# Antibody Fv design against an NlpC/P60 domain-containing protein from Arcobacteraceae

Target sequence: MISRFIGIPFVSKGRTFRGCDCYGLVKLYYKEVLNIEIPETVITAEQPRRTFANYLNEISKNWTSTVPSKNAVVAMAVNAEHPTLITHFAVMIDDKRFIDTRENMSSYLTSINDEKIKNQIKGFYKWQH

Starting Fv, with heavy (H:) and light (L:) chains each numbered sequentially: VH: QVQLVQSGAEVKKPGASVKVSCRASGYTFTEYTIHWVRQAPGQGLEWMGWSNPDNGLTNYTQKFQGRVTLTTDTSINTAYMELSRLRPDDTAVYYCARSKPYNPGLAPFDPWGQGTLVTVSS VL: QSVLTQPPSASGSPGQSVTISCTGTSNFDISNLDVSWYQHHPGKAPKLMIYEDSKRPSGVPDRFSGSKSGNTASLTVSGLQAEDEADYYCNSIGEHNQFVFGGGTKLTVL

The two are predicted to dock like this:
Amino acid sequence: MISRFIGIPFVSKGRTFRGCDCYGLVKLYYKEVLNIEIPETVITAEQPRRTFANYLNEISKNWTSTVPSKNAVVAMAVNAEHPTLITHFAVMIDDKRFIDTRENMSSYLTSINDEKIKNQIKGFYKWQH
Amino acid sequence: QVQLVQSGAEVKKPGASVKVSCRASGYTFTEYTIHWVRQAPGQGLEWMGWSNPDNGLTNYTQKFQGRVTLTTDTSINTAYMELSRLRPDDTAVYYCARSKPYNPGLAPFDPWGQGTLVTVSS
Amino acid sequence: QSVLTQPPSASGSPGQSVTISCTGTSNFDISNLDVSWYQHHPGKAPKLMIYEDSKRPSGVPDRFSGSKSGNTASLTVSGLQAEDEADYYCNSIGEHNQFVFGGGTKLTVL
């Protein structure tokens, strides 16, 4: 069930249901829901330029831009000092809502129209394989 | 035996505050969240919020923003719900309930406390 | 007014089956979320009957069953008994880890 991805504690570089970060959440979801192993790479707020470079490389190889839809990855820019650097990722559970996680939080359900988040959203991607 | 035991009934005047306690036993208190749910006379169950004794985080509906304070004291395995600026329509039975937040799927509410009647009248 | 809609009442005779529905809205779709069901006798604490749409906790008779199809969850009570007369509430998680109860269904045993 999708609800199993809600309430997971944030752990930097975490990849399990006991704790995950944003990329860990996406990897857990894709493995458990879609049986897809997403490649491991450096995705971290601590290395924003490296993360952005890895994002660009990954979308060119394995992902196609799409509209908000179930299972799409949400790509976000979350650093106000670098508003064009995409460094944060989440996963859609339907055409309106996605599961997100942030430092010092547990994973949670939110809307693409949430006033606090909507301007951070920069794209939606689907796995092309 | 896993158990939640709540403080006794309260009678309050409008404008006052009430603080309901919920003492937990039979499990590791910091591994679960405590939820607060109320039922006004003739009404259904209304979820108010939760507190996480492990990290001190809380969550509650916008309806109670600025009026509810959810706290825990891990030294005595007790959760508290404080509701301020009481109105007559806050008259309800207030329940605490346990939920497991950190496993696949958010766990249901089990067990519940016995309930605390709070009556708000002039 | 809850975003989870239940019929306000349901009834059946002893031994019959009764099904109580719980339907989300387009803006509160439960098809991909877990639904739990609670039995509430007046004057007592609510009791968990079903979690994760269809699972029973220990001590709940197997005549209580849950299912979900699309945006509608269902609680079925078979072999209806007098003690099943109670209010029944569905519950699911919403945005920002907040929870919602359905409006409740009063089950009457005739």

All structures and binding outcomes here come from computational prediction, not from measurement.

## Step 1: H:G105S, L:L33N and L:E95T

H:Gly105 in CDR-H3 has no lasting contact with the target. L:Leu33 in CDR-L1 rests against target Leu109, while L:Glu95 in CDR-L3 lies on target Leu109 and Thr110, near the like-charged Asp114.

Predicted affinity falls sharply, and the starting design remains the parent sequence. The variant cannot be placed reliably on the target, so there are no new contacts to read and no single change to blame.

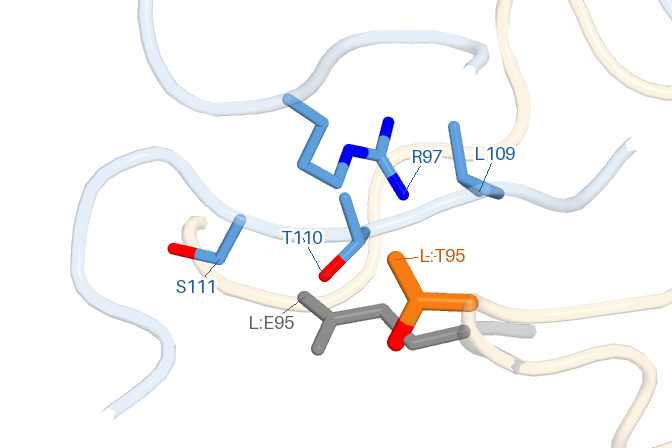
L:E95T near target Arg97, Leu109 and Thr110, overlaid on the earlier pose, with the old side chain gray, the new one orange and target residues blue. Only one of the repeated predictions is pictured each time, with dashes for its possible hydrogen bonds; the text counts only contacts that most of the models share.

## Step 2: H:P101N and H:P104T

Both prolines are in CDR-H3. H:Pro101 grazes target Ile6 and Gly7, and H:Pro104 leans on target Arg4.

The predicted effect is positive, and this variant becomes the parent sequence. The new side chains make only faint contacts, but H:Asn103 now meets target Phe17 and H:Gly105 forms a backbone-to-backbone hydrogen bond with target Ser3. Proline restricts the backbone, so removing these two may let the loop settle more favorably.

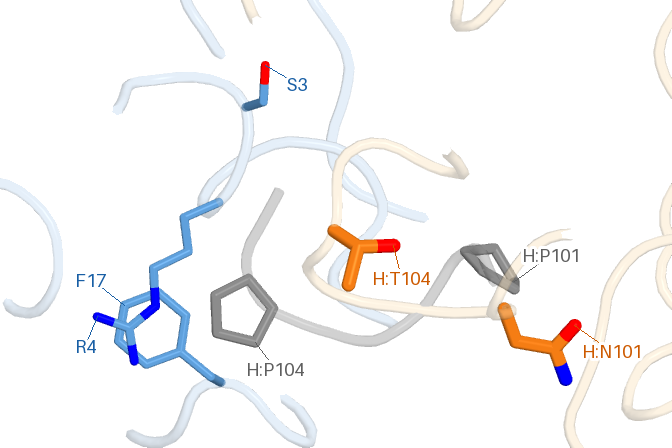
H:P104T and H:P101N with target Ser3, Arg4 and Phe17.

## Step 3: L:L33D

L:Leu33 makes a hydrophobic contact with target Leu109, and this change puts a carboxylate in its place.

The variant scores far below the parent sequence and is dropped. No dependable binding mode emerges. A charge beside a leucine probably gives up water without finding a partner to repay the cost.

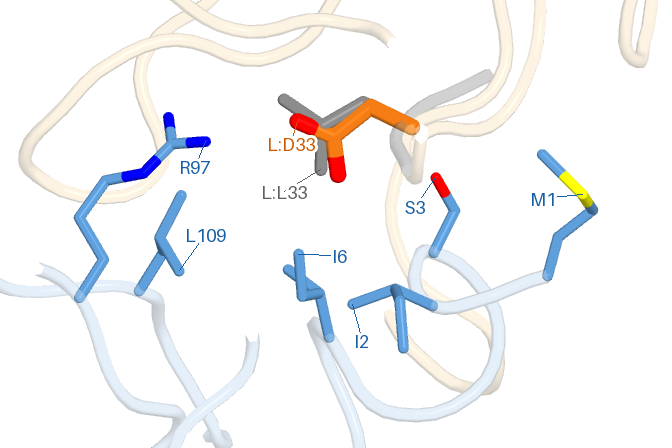
L:L33D overlaid on the earlier pose, near target Ile2, Ile6 and Leu109.

## Step 4: H:Y102F and L:N32T

H:Tyr102 in CDR-H3 sits against target Pro9. L:Asn32 in CDR-L1 only brushes target Ile2, Lys70 and Ile93.

Predicted affinity is lower, so neither change is kept. H:Phe102 lies against target Arg18 instead, and L:Thr32 against target Ile2. H:Thr104 and H:Leu106 gain contacts, but H:Asn103 leaves target Phe17. The rearranged loop may fit less well, though the contacts offer no clear explanation.

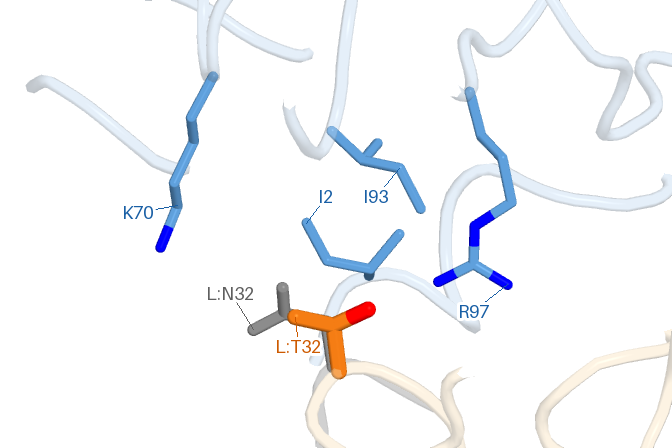
L:N32T with target Ile2, Lys70 and Ile93.

## Step 5: H:N103E, H:A107L and L:H96Y

In CDR-H3, H:Asn103 touches target Phe17, and H:Ala107 has no regular partner on the target. L:His96 in CDR-L3 lies against target Tyr108, pairs backbones with Leu109 and hydrogen-bonds to Asp114.

This combination is predicted to boost binding and becomes the parent sequence. H:Glu103 keeps Phe17 and adds a salt bridge to target Arg4, while H:Glu31 in CDR-H1 gains one to target Arg18. L:Tyr96 retains the histidine's contacts, packs against Thr110 and Asp114, and adds a hydrogen bond to Thr110. H:Leu107 still makes no lasting contact. Charge pairing and the larger ring are both plausible contributors, but this step cannot separate them.

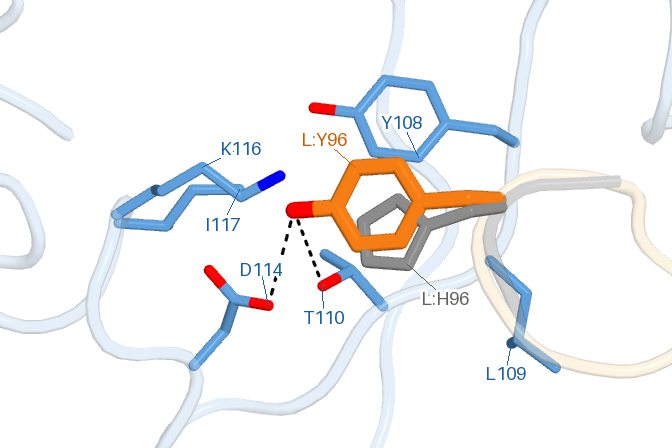
L:H96Y with target Tyr108, Leu109, Thr110 and Asp114.

## Step 6: L:S26T, L:L33F and L:D34G

All three are in CDR-L1. L:Ser26 has a backbone hydrogen bond to target Lys96, L:Leu33 contacts target Leu109, and L:Asp34 touches and hydrogen-bonds to target Ser3.

The predicted effect is strongly negative, and the parent sequence stays. L:Phe33 reaches target Ile2, Ser3, Ile93 and Leu109, but L:Thr26 only skims Lys96 and L:Gly34 holds Ser3 through its backbone alone. L:Asn32 also loses a hydrogen bond to the backbone of target Ile93. The ring may crowd the site, or glycine may loosen the loop.

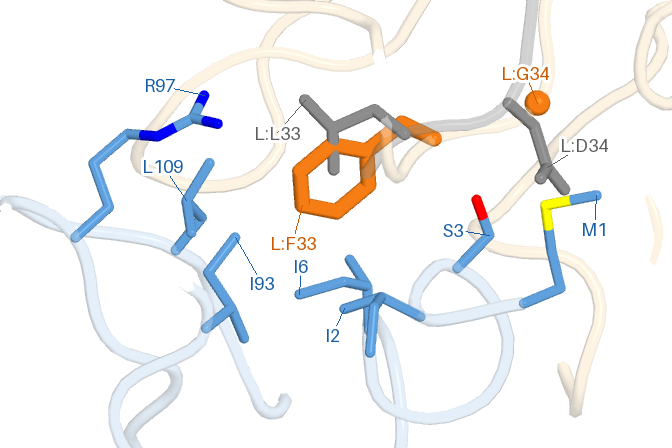
L:L33F and L:D34G with target Ile2, Ser3, Ile93 and Leu109.

## Step 7: H:E103Y

H:Glu103 forms a salt bridge with target Arg4 and lies against Phe17.

Predicted affinity falls, so the glutamate stays. Tyrosine contacts target Phe17 and Arg18 but cannot form the salt bridge, and the one between H:Glu31 and Arg18 also disappears. This single change suggests that the arginine-rich patch prefers a negative charge to extra aromatic surface.

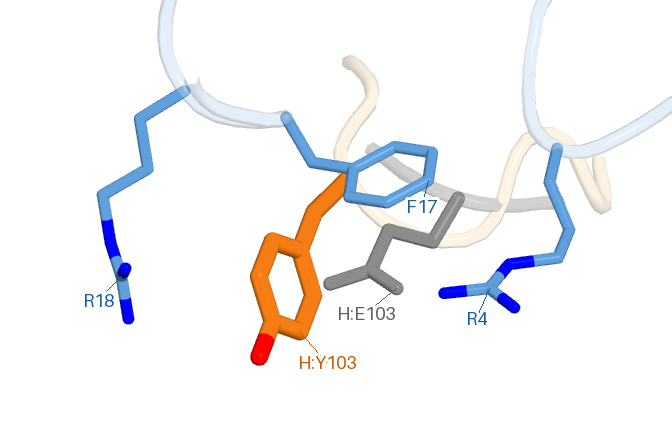
H:E103Y with target Arg4, Phe17 and Arg18.

## Step 8: H:Y102F, L:D34S and L:Y96V

H:Tyr102 rests on target Pro9 and Arg18, and L:Asp34 hydrogen-bonds to target Ser3. L:Tyr96 spans target Tyr108, Leu109, Thr110 and Asp114.

The variant scores far below the parent sequence and is set aside. H:Phe102 keeps both contacts, but L:Ser34 hardly reaches Ser3, and L:Val96 retains only Tyr108 and the backbone bond to Leu109. The H:Glu31 salt bridge and L:Ser26 hydrogen bond also go. The shorter light-chain side chains probably account for much of the loss.

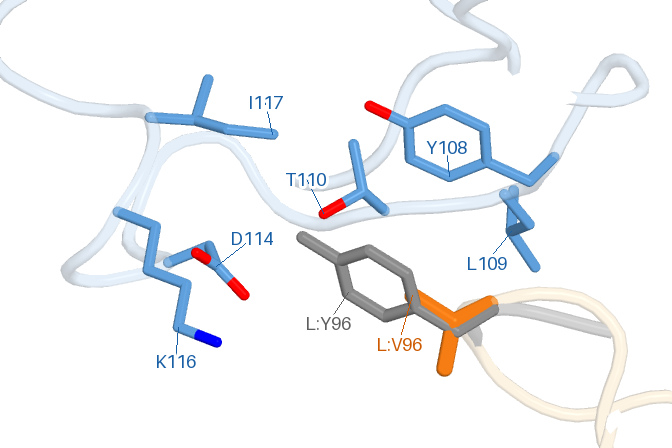
L:Y96V with target Tyr108, Leu109, Thr110 and Asp114.

## Step 9: H:T104E, H:G105D and L:L33V

H:Thr104 lightly touches target Ser3 and Arg4, H:Gly105 pairs its backbone with Ser3, and L:Leu33 contacts target Leu109.

Predicted affinity is much lower, and nothing is carried forward. The modelled complex is too uncertain to interpret. Valine may be too short, or three consecutive acids may disturb CDR-H3.

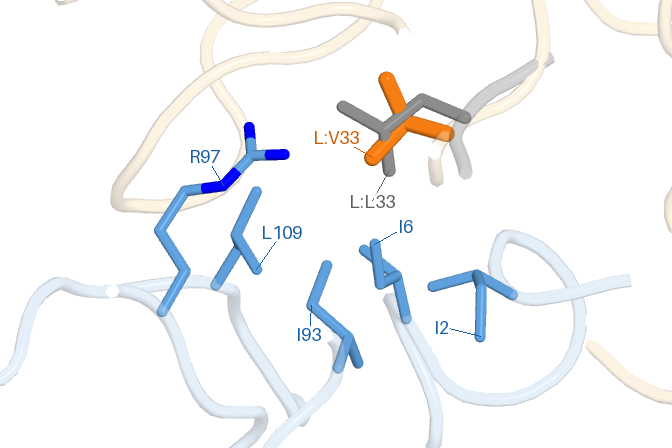
L:L33V with target Ile2, Ile6, Ile93 and Leu109.

## Step 10: H:N101T and H:Y102R

H:Asn101 just reaches target Gly7, while H:Tyr102 covers target Pro9 and Arg18.

The pair is predicted to diminish binding and is not kept. H:Thr101 has no lasting contact, and H:Arg102 only grazes Arg18. Small gains at H:Thr104 and L:Asp34 come with the loss of the H:Glu31 salt bridge and of H:Glu103's contact with target Phe17. A positive side chain is probably a poor substitute for a ring beside a target arginine.

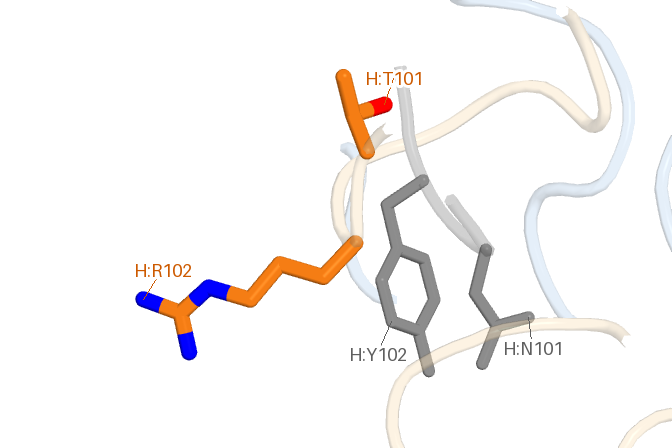
H:Y102R and H:N101T, with the old binder overlaid on the new pose and no target residue near enough to draw.

## Step 11: L:L33N

L:Leu33, which sits against target Leu109, becomes a neutral polar residue of similar size.

Predicted affinity falls steeply, and leucine is retained. L:Asn33 makes only glancing contact with target Ile2, Arg97 and Leu109, while L:Ser26, L:Asn32 and L:Ile93 each lose a contact. Together with step 3, this suggests that polarity is costly here even without charge. The change could also have been enough to cause the drop in step 1.

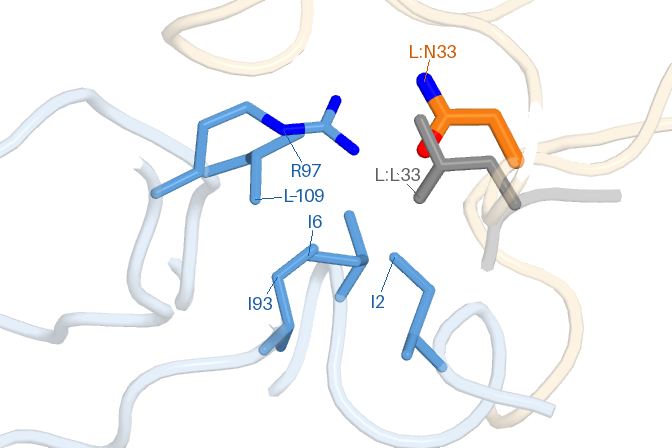
L:L33N with target Ile2, Arg97 and Leu109.

## Step 12: H:T104E and L:N32D

H:Thr104 brushes target Ser3 and Arg4. In the current parent sequence, L:Asn32 hydrogen-bonds to target Lys70 and the backbone of target Ile93.

The predicted effect is large and negative, so both changes are discarded. L:Asp32 gains a salt bridge with Lys70 but loses the Ile93 bond, as expected when the amide donor is removed. H:Glu104 merely grazes Ser3, and the H:Glu31 and L:Ser26 contacts are lost. The new salt bridge apparently cannot offset the losses, though either change could be responsible.

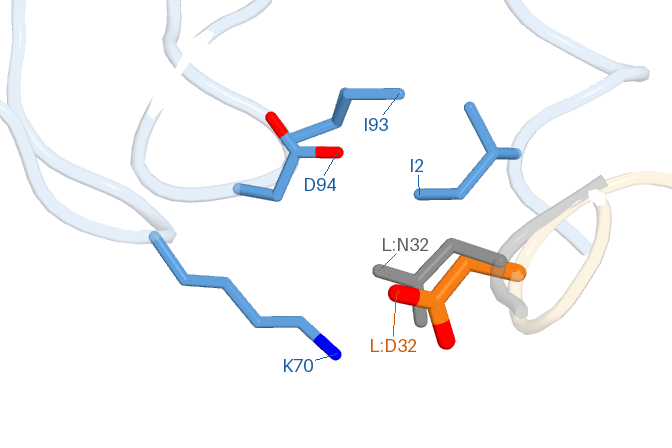
L:N32D with target Lys70, Ile93 and Asp94.

## Step 13: H:Y102R and L:Y96H

H:Tyr102 lies on target Pro9 and Arg18. L:Tyr96 contacts the target from Tyr108 to Thr110, plus Asp114.

This variant scores far below the parent sequence, which is unchanged. H:Arg102 sits near the like-charged Arg18, and L:His96 keeps its bond to Asp114 but loses Thr110. H:Thr104 and H:Leu106 gain packing, while H:Gly105, L:Ser26 and L:Leu33 lose contacts. The drop exceeds that in step 10, which also had H:Arg102, hinting that L:Tyr96 matters in its own right.

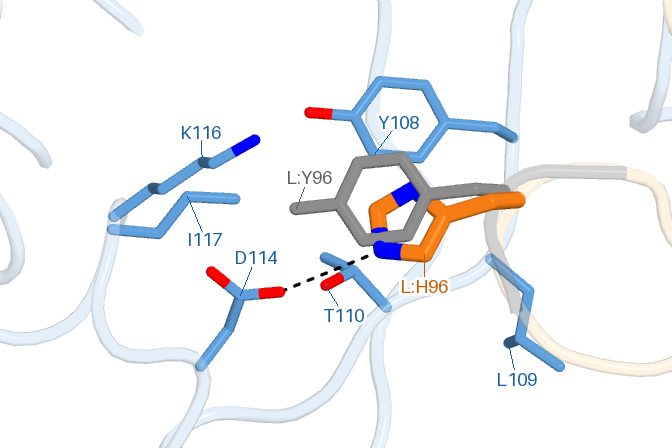
L:Y96H with target Tyr108, Leu109, Thr110 and Asp114.

## Step 14: H:T104A and H:G105K

H:Thr104 is in faint contact with target Ser3 and Arg4, and H:Gly105 shares a backbone hydrogen bond with Ser3.

Predicted affinity is lower, and the variant is dropped. H:Ala104 nestles against target Arg4 and Ile8, but H:Lys105 has no stable contact. H:Glu103 leaves Arg4 and Phe17 for target Arg18, which H:Glu31 no longer engages. The loop may need glycine's flexibility to pair with Ser3, although that change is never tested alone.

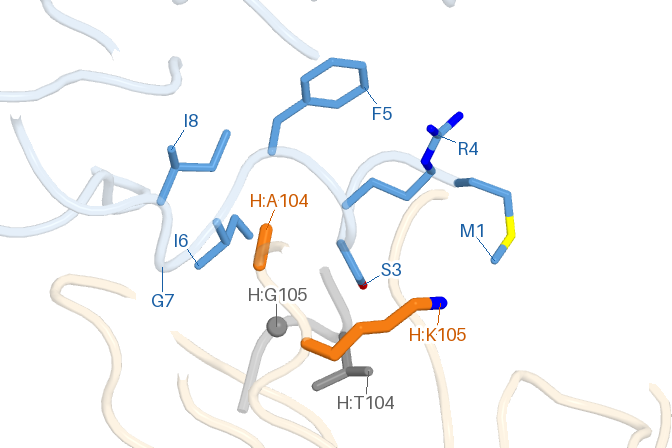
H:T104A and H:G105K near target Ser3, Arg4 and Ile8, with the old binder overlaid on the new pose.

## Step 15: L:E95L

L:Glu95 lies against target Leu109 and Thr110, with its charge close to that of target Asp114.

Predicted affinity rises, and this variant becomes the parent sequence. L:Leu95 keeps both packing contacts and adds target Arg97, although L:Ser26 loses its bond to target Lys96. Leucine probably removes repulsion while covering Leu109 better. Threonine also removed the charge in step 1, but L:L33N could have masked any benefit.

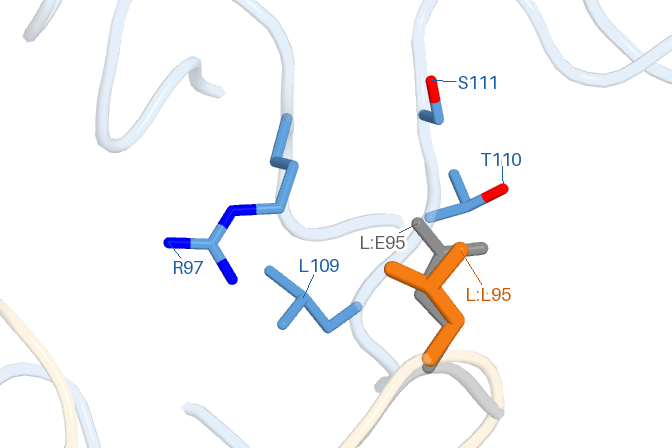
L:E95L with target Arg97, Leu109 and Thr110.

## Step 16: H:T33Y and L:E52D

Neither H:Thr33 in CDR-H1 nor L:Glu52 in CDR-L2 touches the target consistently.

The predicted effect is negative, so the parent sequence stands. H:Tyr33 hydrogen-bonds to target Ser106 and L:Asp52 to the backbone of target Met1, and L:Asp34 gains contacts with the target's N-terminus. However, H:Glu103 loses target Arg4 and Phe17, and L:Leu33 loses Leu109. The new bonds seem to come at the expense of more valuable contacts.

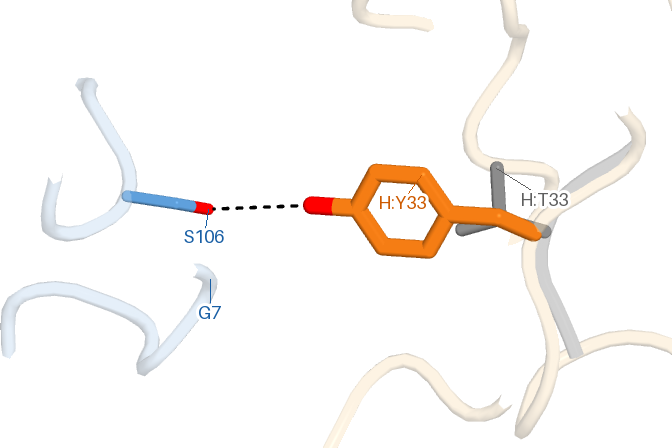
H:T33Y with target Gly7 and Ser106.

## The best design and what the target wants

The best design comes from step 15 and carries H:P101N, H:N103E, H:P104T, H:A107L, L:E95L and L:H96Y. Its predicted affinity is far higher than that of the starting design, and its interface is modelled with confidence.

Final sequence: VH: QVQLVQSGAEVKKPGASVKVSCRASGYTFTEYTIHWVRQAPGQGLEWMGWSNPDNGLTNYTQKFQGRVTLTTDTSINTAYMELSRLRPDDTAVYYCARSKNYETGLLPFDPWGQGTLVTVSS VL: QSVLTQPPSASGSPGQSVTISCTGTSNFDISNLDVSWYQHHPGKAPKLMIYEDSKRPSGVPDRFSGSKSGNTASLTVSGLQAEDEADYYCNSIGLYNQFVFGGGTKLTVL

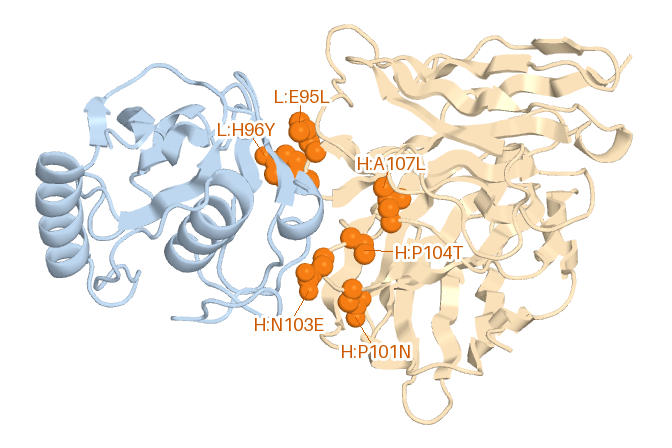
The final complex, with the target pale blue, the binder pale orange and side chains that differ from the start shown as orange spheres.

The predictions favor hydrophobic cover for target Leu109, supplied by L:Leu33 and L:Leu95. Beside them, L:Tyr96 offers a large ring that can hydrogen-bond to target Thr110 and Asp114. Around target Arg4 and Arg18, they favor the acids H:Glu103 and H:Glu31, with aromatic H:Tyr102 over target Pro9. They also favor replacing the two CDR-H3 prolines together, and are consistent with keeping H:Gly105 and L:Asp34 for target Ser3 and L:Asn32 for the target Ile93 backbone.

The clearest thing to avoid is a polar residue in place of L:Leu33, and variants with valine or phenylalanine there also score poorly. The predictions further disfavor an acid at L:95, arginine at H:102, and new contacts that displace the Leu109 packing or the arginine salt bridges.